Changing a minibinder against a SAVED domain-containing protein

A tryptophan on a strand of the SAVED domain-containing protein from Staphylococcus saprophyticus marks the site considered here, which also takes in a helix and several loops. The binder is a miniprotein of 90 residues. All structures and outcomes described here are computed, and no affinity has been measured.

Target sequence: MDCYIEYDKNKDEYIYLNNKNKFPKLKLTISNKESNSSDLLLLVATTAKITDSQSKHFSHMKRYNLEIDEPKNNSIYSKKQLFNYRDKVINTIENISVENNNLNSIHLLCATQSCLALEIGKMIDSSRHPPIIIYQYTAEKDSKYSWGITLNSVNKEFLVRR

Starting binder sequence: MKIIDIKLSEKTVKKIKKYFEKNKFYELELPDGTKILAAKKGNLVYILVEKGDKNFLIFIDLKKKKASIVELDPNQALMLQGFSKEIKEQ

Predicted structure:
Amino acid sequence: MDCYIEYDKNKDEYIYLNNKNKFPKLKLTISNKESNSSDLLLLVATTAKITDSQSKHFSHMKRYNLEIDEPKNNSIYSKKQLFNYRDKVINTIENISVENNNLNSIHLLCATQSCLALEIGKMIDSSRHPPIIIYQYTAEKDSKYSWGITLNSVNKEFLVRR
Amino acid sequence: MKIIDIKLSEKTVKKIKKYFEKNKFYELELPDGTKILAAKKGNLVYILVEKGDKNFLIFIDLKKKKASIVELDPNQALMLQGFSKEIKEQ
């Protein structure tokens, strides 16, 4: 399957990844480091910031926030950028597992393009990575990301609701 | 969001296991354009159904003998599809 950024309805065409080497850095910020929760929050934000109010169900968790400085639609435009971001997310997941004893699950909130979601999924390995719950952005006014599905759900609930 | 839960018989579980003995990954396209991707990892089976612009998942737990049907958003669908492709390449 080829990876395309998105279909542009205004131009009636697909937007393809280019080969540019310059792109915004996907920056990691870790907060709520004193949390004793065995569940950890991972945010990936390239199309929009994920705010504290949108993620309030997760406020008790240690928070790993991967974001670019100016999130916007179509912020990922090159193959090197896509693979760089994919590698950064996967390395962060692996570091979470090493740095946090008794890790139960990673709770993943994505505000990103689906091409990055696809590439992240390809790299998740059931023998190497912890259970990862992928939350859906819901249109509920008081709480976003209210339910998800679990990858690596052996001995874990597949559907998770907050 | 509607979730449909189904209890599976032992006979159905055996049929599913038999279907995935040789291949852990299947892709097919129905005449109406519906795309189906099915993958088995251990006792878990994922059936992704792309119908129009909607994505559905049939998640089967063969050990618990149950299946769930849920509608996914694009990021969930693509991330799960990527995960199932890792199964194909093993």
């Amino acid at each position: 399957m080829d990876c395309y950024i998105e279909y542009d309805k205004n131009k009636d065409e697909y937007i393809y990844l280019n080969n540019k080497n310059k792109f915004p850095k996907l920056k990691l910020t870790i907060s709520n480091k004193e949390s004793n929760s065995s569940d950890l929050l991972l945010l990936v934000a390239t199309t929009a910031k994920i705010t504290d109010s949108q993620s309030k169900h997760f406020s008790h968790m240690k928070r790993y926030n991967l974001e670019i400085d100016e999130p916007k639609n179509n912020s990922i435009y090159s193959k090197k950028q896509l693979f760089n971001y994919r590698d950064k997310v996967i390395n962060t997941i692996e570091n979470i597992s090493v740095e946090n004893n008794n890790l139960n699950s990673i709770h993943l909130l994505c505000a990103t393009q689906s091409c990055l979601a696809l590439e992240i999924g390809k790299m998740i390995d059931s023998s190497r990575h912890p259970p990862i719950i992928i939350y859906q952005y819901t249109a509920e006014k008081d709480s976003k990301y209210s339910w998800g599905i679990t990858l690596n759900s052996v001995n874990k609930e597949f559907l998770v609701r907050r | 969001m509607k979730i449909i839960d189904i209890k599976l018989s032992e006979k159905t579980v055996k049929k599913i296991k038999k279907y995935f003995e040789k291949n852990k990954f299947y892709e097919l396209e129905l005449p109406d354009g519906t795309k189906i991707l099915a993958a088995k990892k251990g006792n878990l089976v994922y059936i992704l159904v792309e119908k129009g612009d909607k994505n559905f998942l049939i998640f089967i737990d063969l050990k618990k003998k149950k299946a769930s049907i849920v509608e996914l958003d694009p990021n969930q669908a693509l991330m799960l599809q990527g995960f199932s492709k890792e199964i194909k390449e093993q």

The binder lays its second helix against the target's helix and strands, while its own sheet meets the target's Trp147 and Phe158. Each mutant is compared with the working design, the best so far. Changed residues always belong to the binder, and the residues they touch belong to the target.

The first mutant has histidine in place of Leu44, glutamate in place of Leu72 and tyrosine in place of Leu78. Leu44 grazes Ser153, loop residue Leu72 rests on Ile149, and helical Leu78 lies against Ser114 and Leu118. The binder with these changes is predicted to underperform the working design badly. No reliable pose emerges. A charge beside Ile149 could be costly, although any of the three changes may be responsible.

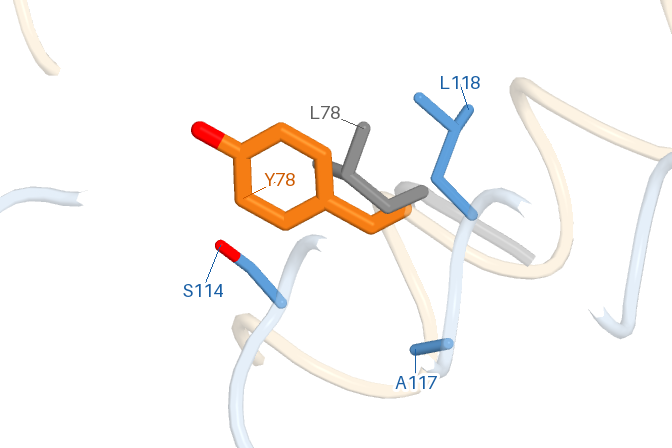
Tyrosine in place of Leu78 near Ser114, Ala117 and Leu118, with the old side chain gray, the new one orange and target residues blue. Dashes in these pictures mark polar contacts in a single prediction; the text counts only contacts that most of the models share.

The next mutant carries lysine in place of Glu71 and glutamate in place of Gln76. Glu71 makes a backbone hydrogen bond to Gln136. Gln76, on the helix, packs along Ile134, Tyr135 and Gln136, hydrogen bonding to Gln136 and the backbone of Ile134. Scoring of this pair places its predicted binding far below the working design, with no dependable pose. Glutamate keeps glutamine's shape but cannot donate a hydrogen bond, and its charge may be hard to bury.

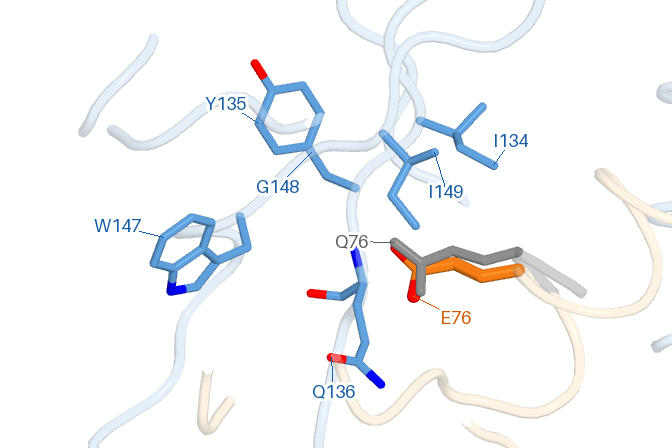
Glutamate in place of Gln76, with target residues 134 to 136 and 147 to 149.

Serine in place of Pro74, which skims Ser114, is combined with lysine in place of Gln76 and isoleucine in place of Leu78, both close-packing helix residues. According to the prediction, these changes make the binder worse at holding the target. Ser74 finds no lasting partner, while Ile78 keeps the leucine's contacts. Lys76 bonds to the backbone of Tyr135 but loses both original hydrogen bonds, so a charged group may fit this spot poorly.

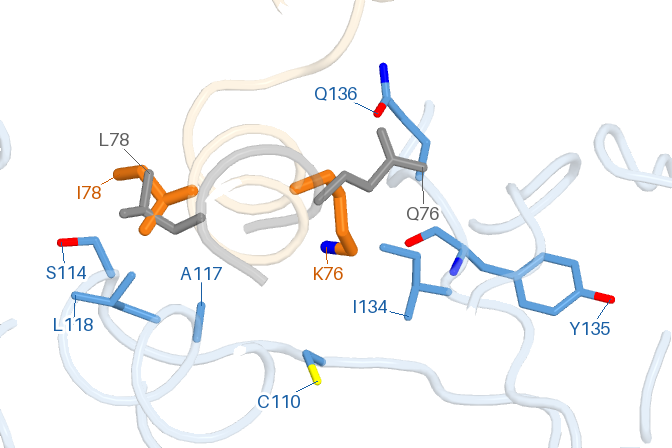
Lysine in place of Gln76 and isoleucine in place of Leu78, with the target's Ser114, Leu118 and residues 134 to 136.

Another mutant has alanine in place of Lys41, methionine in place of Leu72 and tyrosine in place of Gln76. Strand residue Lys41 hydrogen bonds to Ser126, and the other two touch Ile149 and the Ile134 strand, respectively. This binder is expected to underperform the working design by a wide margin. Its position on the target is uncertain, and crowding by the tyrosine ring is only one possible cause.

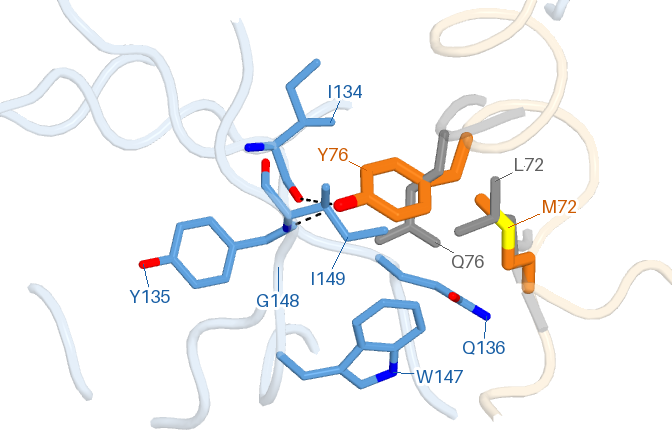
Tyrosine in place of Gln76 and methionine in place of Leu72, near the target's Ile134, Gln136 and Ile149.

Three helix changes follow: methionine in place of Gln76, serine in place of Gly82 and isoleucine in place of Phe83. Gly82 brushes Leu118, Gly121 and Lys122. Phe83 covers Ile124, Leu151 and Asn152, and its backbone bonds to that of Gly121. Scoring puts the modelled binding well below the working design, and no trustworthy complex forms. Serine may crowd the target's helix, or isoleucine may fill the ring's space poorly.

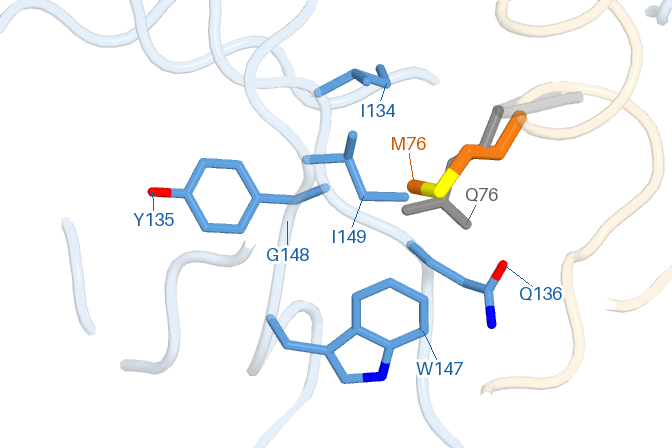
Methionine in place of Gln76, with the target's Ile134, Tyr135, Gln136 and Trp147.

The next mutant has tyrosine in place of Lys64, histidine in place of Leu72 and tryptophan in place of Gly82. Loop residue Lys64 forms a salt bridge with Glu157, Leu72 touches Ile149, and Gly82 faces the target's helix. According to the prediction, the binder becomes much worse at holding the target. No convincing pose is found. Tryptophan is plausibly too large where glycine lets two helices approach closely.

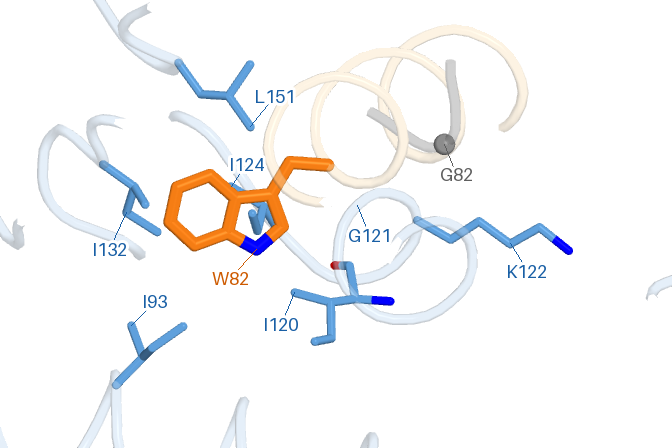
Tryptophan in place of Gly82, laid onto the earlier design's pose near the target's Ile120, Gly121 and Lys122.

Glutamate in place of Ile3 comes with histidine in place of Lys64 and threonine in place of Val70. Ile3 lightly touches Leu159 and Arg161, Lys64 pairs with Glu157, and strand residue Val70 packs against Trp147. The binder with these changes is predicted to fall far short of the working design. It has no well-defined pose, perhaps because two nonpolar contacts turn polar as a salt bridge is removed.

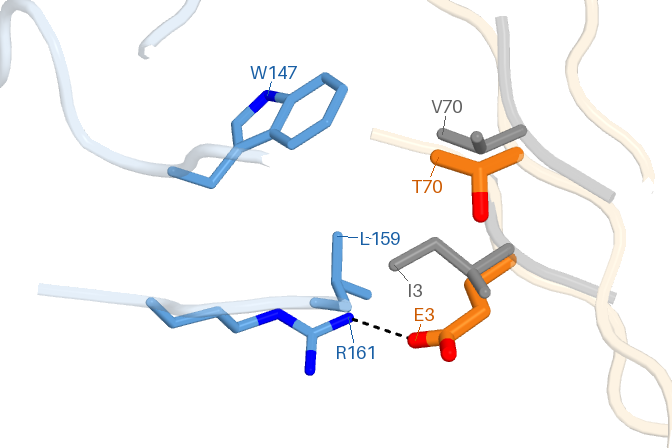
Glutamate in place of Ile3 and threonine in place of Val70, with the target's Trp147, Leu159 and Arg161.

Threonine in place of Leu44, at the edge of Ser153, is paired with tryptophan in place of Met79. This methionine reaches from the helix in among Leu108, Ala117, Ile120 and Ile134. Scoring places the pair's expected binding far below the working design, without a credible pose. A pocket that suits a slender, flexible chain probably cannot take a rigid double ring, though the threonine is not tested alone.

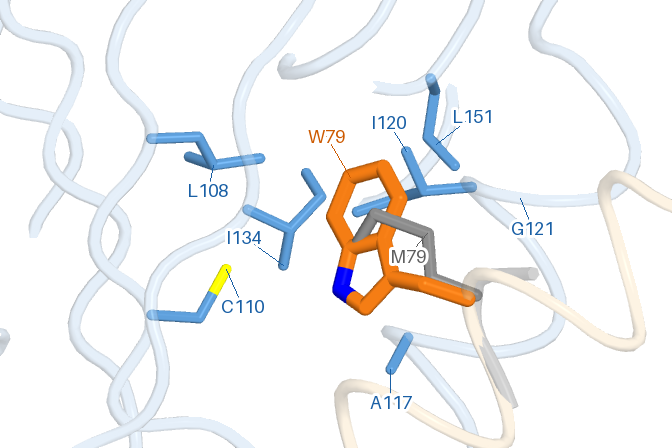
Tryptophan in place of Met79, among the target's Leu108, Ala117, Ile120 and Ile134.

The following mutant has arginine in place of Lys35, asparagine in place of Pro74 and lysine in place of Gln81. Strand residue Lys35 has no regular partner, while Pro74 and Gln81 just reach Ser114 and Leu118, respectively. According to the prediction, these changes make the binder better at holding the target, and all three enter the working design. Arg35 remains unpartnered, Asn74 grazes Lys9, and Lys81 still brushes Leu118. The binder's Asn55 gains a hydrogen bond to Lys9, but such modest contacts do not clearly explain the gain.

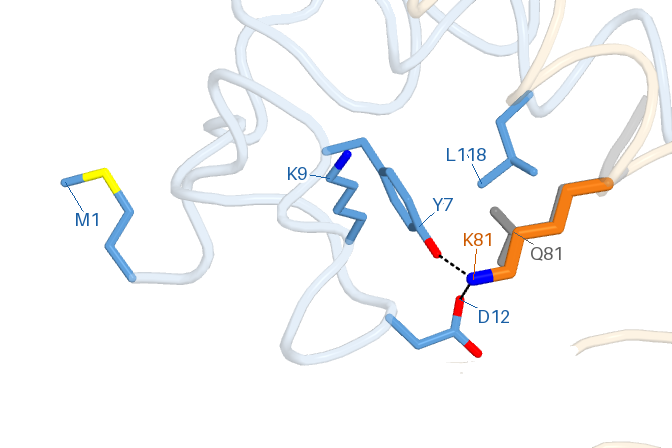
Lysine in place of Gln81, with the target's Tyr7, Lys9, Asp12 and Leu118.

Next come tyrosine in place of Leu57, threonine in place of Ser68 and leucine in place of Gln76. In the sheet, Leu57 rests on Phe158 and Ser68 skims Leu159, while Gln76 makes its two hydrogen bonds. This binder is predicted to underperform the working design greatly. Tyr57 spans Ile149 and Phe158, and Thr68 meets Phe158. Leu76 packs against Ile134 and Gln136 without hydrogen bonds or contact with Tyr135, and the binder's Leu72 leaves Ile149. The packing lost may outweigh the packing gained.

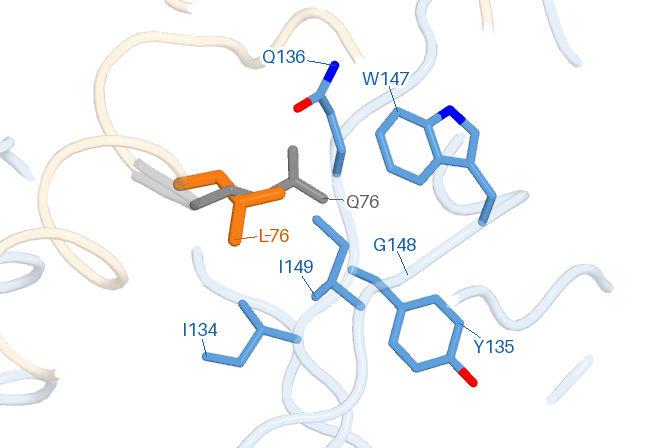
Leucine in place of Gln76, beside target residues 134 to 136 and 147 to 149.

Threonine in place of Ser68 is tried again, now with leucine in place of Asn75 and valine in place of Leu80. On the helix, Asn75 bonds to the backbone of Thr112 and touches Ala117, while Leu80 barely reaches Leu151. Scoring puts the predicted binding far above the working design, so all three changes are kept. Thr68 packs against Phe158 and Leu159, Leu75 against Cys110 and Ala117, and Val80 lightly meets Ile149 and Leu151. The binder's Asn74 also bonds to Ser114. Better nonpolar coverage probably helps, though no single change can be credited.

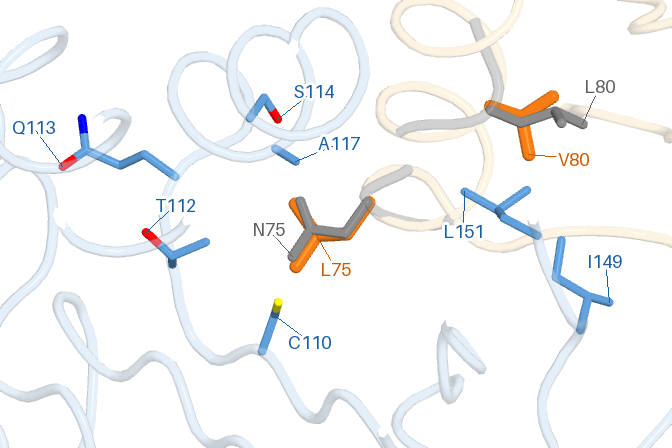
Leucine in place of Asn75 and valine in place of Leu80, with the target's Cys110, Ala117, Ile149 and Leu151.

Another mutant has glutamate in place of Lys66, a strand residue with no steady partner, and glycine in place of Glu86, which sits on the helix near Asp125. According to the prediction, the pair makes the binder better at holding the target, and both changes are carried forward. Glu66 is also unpartnered, and Gly86 only brushes Lys122. Relief of repulsion between Glu86 and Asp125 is a likely contribution. The binder's Met1 now reaches Arg161, and its Gln76 reaches Trp147.

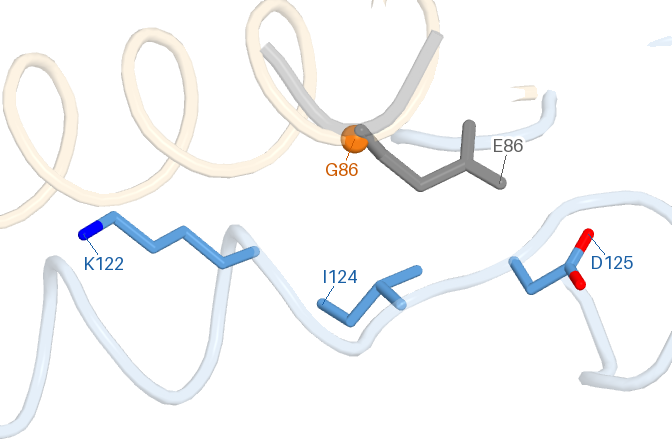
Glycine in place of Glu86, near the target's Lys122, Ile124 and Asp125.

Leucine in place of Asp73, serine in place of Gln76 and glutamine in place of Gly82 are tested together. Loop residue Asp73 leans on Gln136, Gln76 lies along the Ile134 strand, and Gly82 skims the target's helix. This binder is expected to underperform the working design severely. Leu73 and Ser76 both bond to Gln136, but the short serine loses Ile134, Tyr135 and Trp147. Gln82 presses on Leu118, Gly121 and Lys122, and the pose shifts, perhaps to make room.

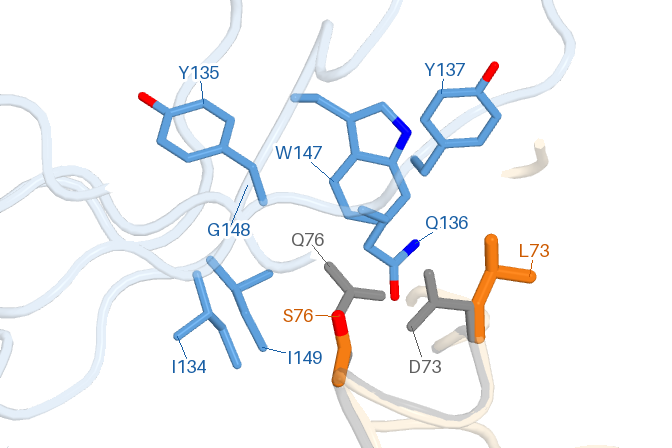
Serine in place of Gln76 and leucine in place of Asp73, with the target's Ile134, Gln136 and Trp147.

Tyrosine in place of Leu57 and leucine in place of Gln76 return, with glycine in place of Asp73. The old residues touch Phe158, the Ile134 strand and Gln136, respectively. Scoring places the modelled binding about level with the working design, which is retained. Tyr57 adds Ile149, Gly73 makes a backbone bond to Gln136, and Leu76 this time covers Tyr135 as well as Ile134 and Gln136. In this background, packing apparently can stand in for the glutamine's hydrogen bonds.

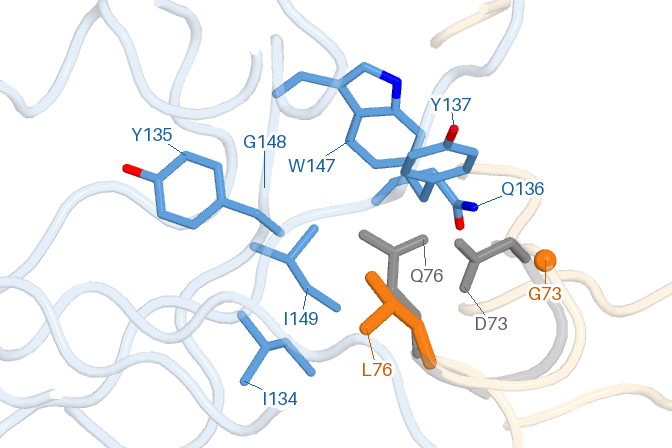
Leucine in place of Gln76 and glycine in place of Asp73, near the target's Ile134, Tyr135 and Gln136.

The next mutant has arginine in place of Leu57, which lies on Phe158, and glutamine in place of Asp73, which lies on Gln136. According to the prediction, the binder becomes far worse at holding the target. Arg57 leaves Phe158 to bond with the backbone of Thr150 and Leu151, while Gln73 packs against Gln136 and Trp147. The new bonds may not repay the cost of putting a charge into a nonpolar patch.

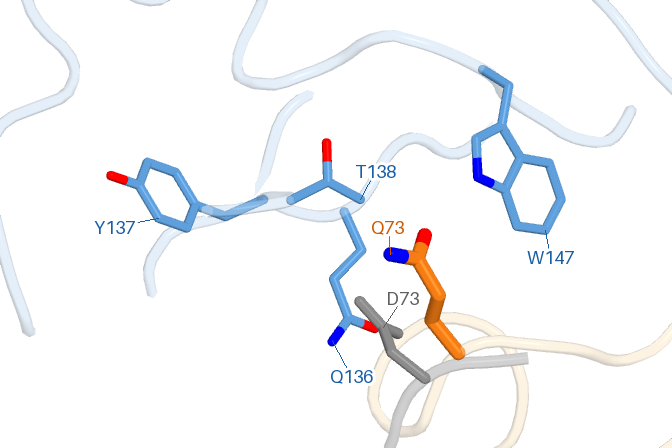
Glutamine in place of Asp73, with the target's Gln136, Tyr137, Thr138 and Trp147.

Tyrosine in place of Leu57 and leucine in place of Gln76, at Phe158 and the Ile134 strand, are now joined by methionine in place of Leu78, which touches Ser114 and Leu118. This binder is predicted to roughly match the working design and is not adopted. Tyr57 and Leu76 pack as they did alongside Gly73, and Met78 extends to Tyr7 and Tyr14. Contacts lost with Ser153, Leu159 and Arg161 may cancel the benefit.

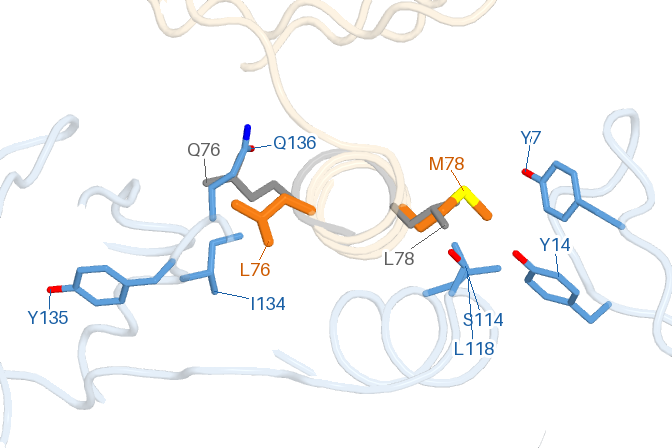
Leucine in place of Gln76 and methionine in place of Leu78, with the target's Tyr7, Tyr14, Leu118 and Ile134.

Arginine in place of Glu27 accompanies phenylalanine in place of Leu72 and leucine in place of Phe83. Strand residue Glu27 sits near the like-charged Asp12, Leu72 touches Ile149, and Phe83 covers Ile124 and Leu151. Scoring puts the expected binding far below the working design. Yet Arg27 forms a salt bridge with Asp12, Phe72 adds Trp147, and Leu83 keeps the ring's partners. These contacts do not explain the drop, although the binder's Gln76 loses its bond to Gln136 and its Glu50 approaches Asp12.

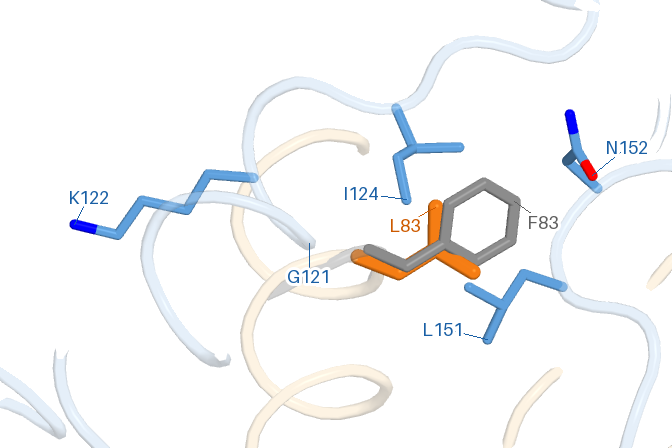
Leucine in place of Phe83, with the target's Gly121, Ile124 and Leu151.

Another mutant has alanine in place of Glu27, histidine in place of Phe59 and phenylalanine in place of Leu75. Glu27 neighbors Asp12, strand residue Phe59 packs against Phe158, and Leu75 now only skims Cys110, Ala117 and nearby residues. According to the prediction, the binder is no better or worse at holding the target, so the working design stands. Ala27 has no steady contact, His59 keeps Phe158 and bonds to Ser153, and Phe75 packs against Cys110, Thr112, Ala117, Ile134 and Tyr137. The binder's Met79 loses Leu108 and Ile124, however, which may offset these gains.

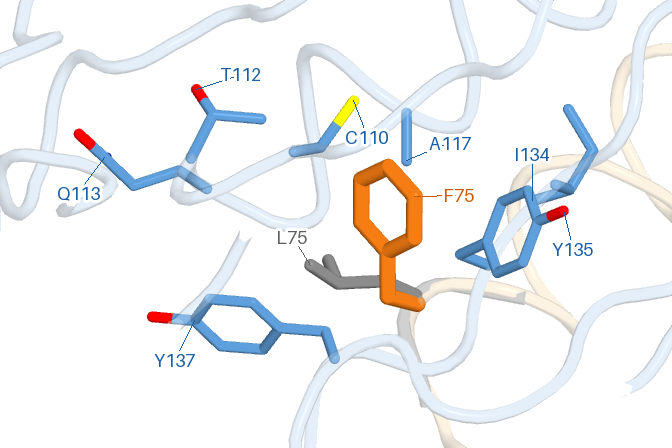
Phenylalanine in place of Leu75, among the target's Cys110, Thr112, Ala117, Ile134 and Tyr137.

The best design overall carries Arg35, Glu66, Thr68, Asn74, Leu75, Val80, Lys81 and Gly86. It is predicted to bind far better than the starting design, and its interface is modelled with confidence.

Final binder sequence: MKIIDIKLSEKTVKKIKKYFEKNKFYELELPDGTRILAAKKGNLVYILVEKGDKNFLIFIDLKKKEATIVELDNLQALMVKGFSKGIKEQ

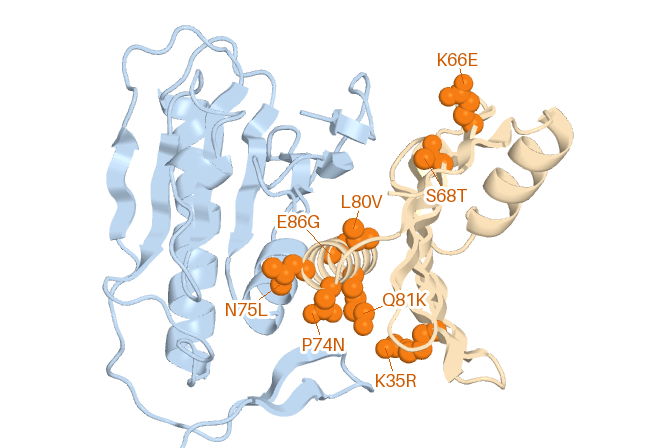
The whole final complex, with the target pale blue, the binder pale orange and side chains that differ from the start as orange spheres.

The predictions favor a largely nonpolar interface built around the binder's second helix. Slender Met79 fills the pocket formed by the target's Leu108, Ala117, Ile120 and Ile134. Leu78 covers the target's Leu118, and Phe83 its Ile124 and Leu151. Binder position 76 suits an uncharged side chain that lies along the target's Ile134 to Gln136: glutamine, or in some combinations leucine. Position 75 accepts a hydrophobic residue. From the sheet and adjoining loop, the binder's Leu57, Phe59, Thr68, Val70 and Leu72 cover the target's Trp147, Ile149, Phe158 and Leu159. At the rim, the binder's Arg35, Lys81 and Lys85 form salt bridges with the target's Asp12.

Because the changes come in groups, the cautions are inferences. The predictions favor keeping glycine at binder position 82, leucine at 72 and phenylalanine at 83, and avoiding charge at 57 and 76, a bulky ring at 79, and an acidic side chain near the target's Asp125.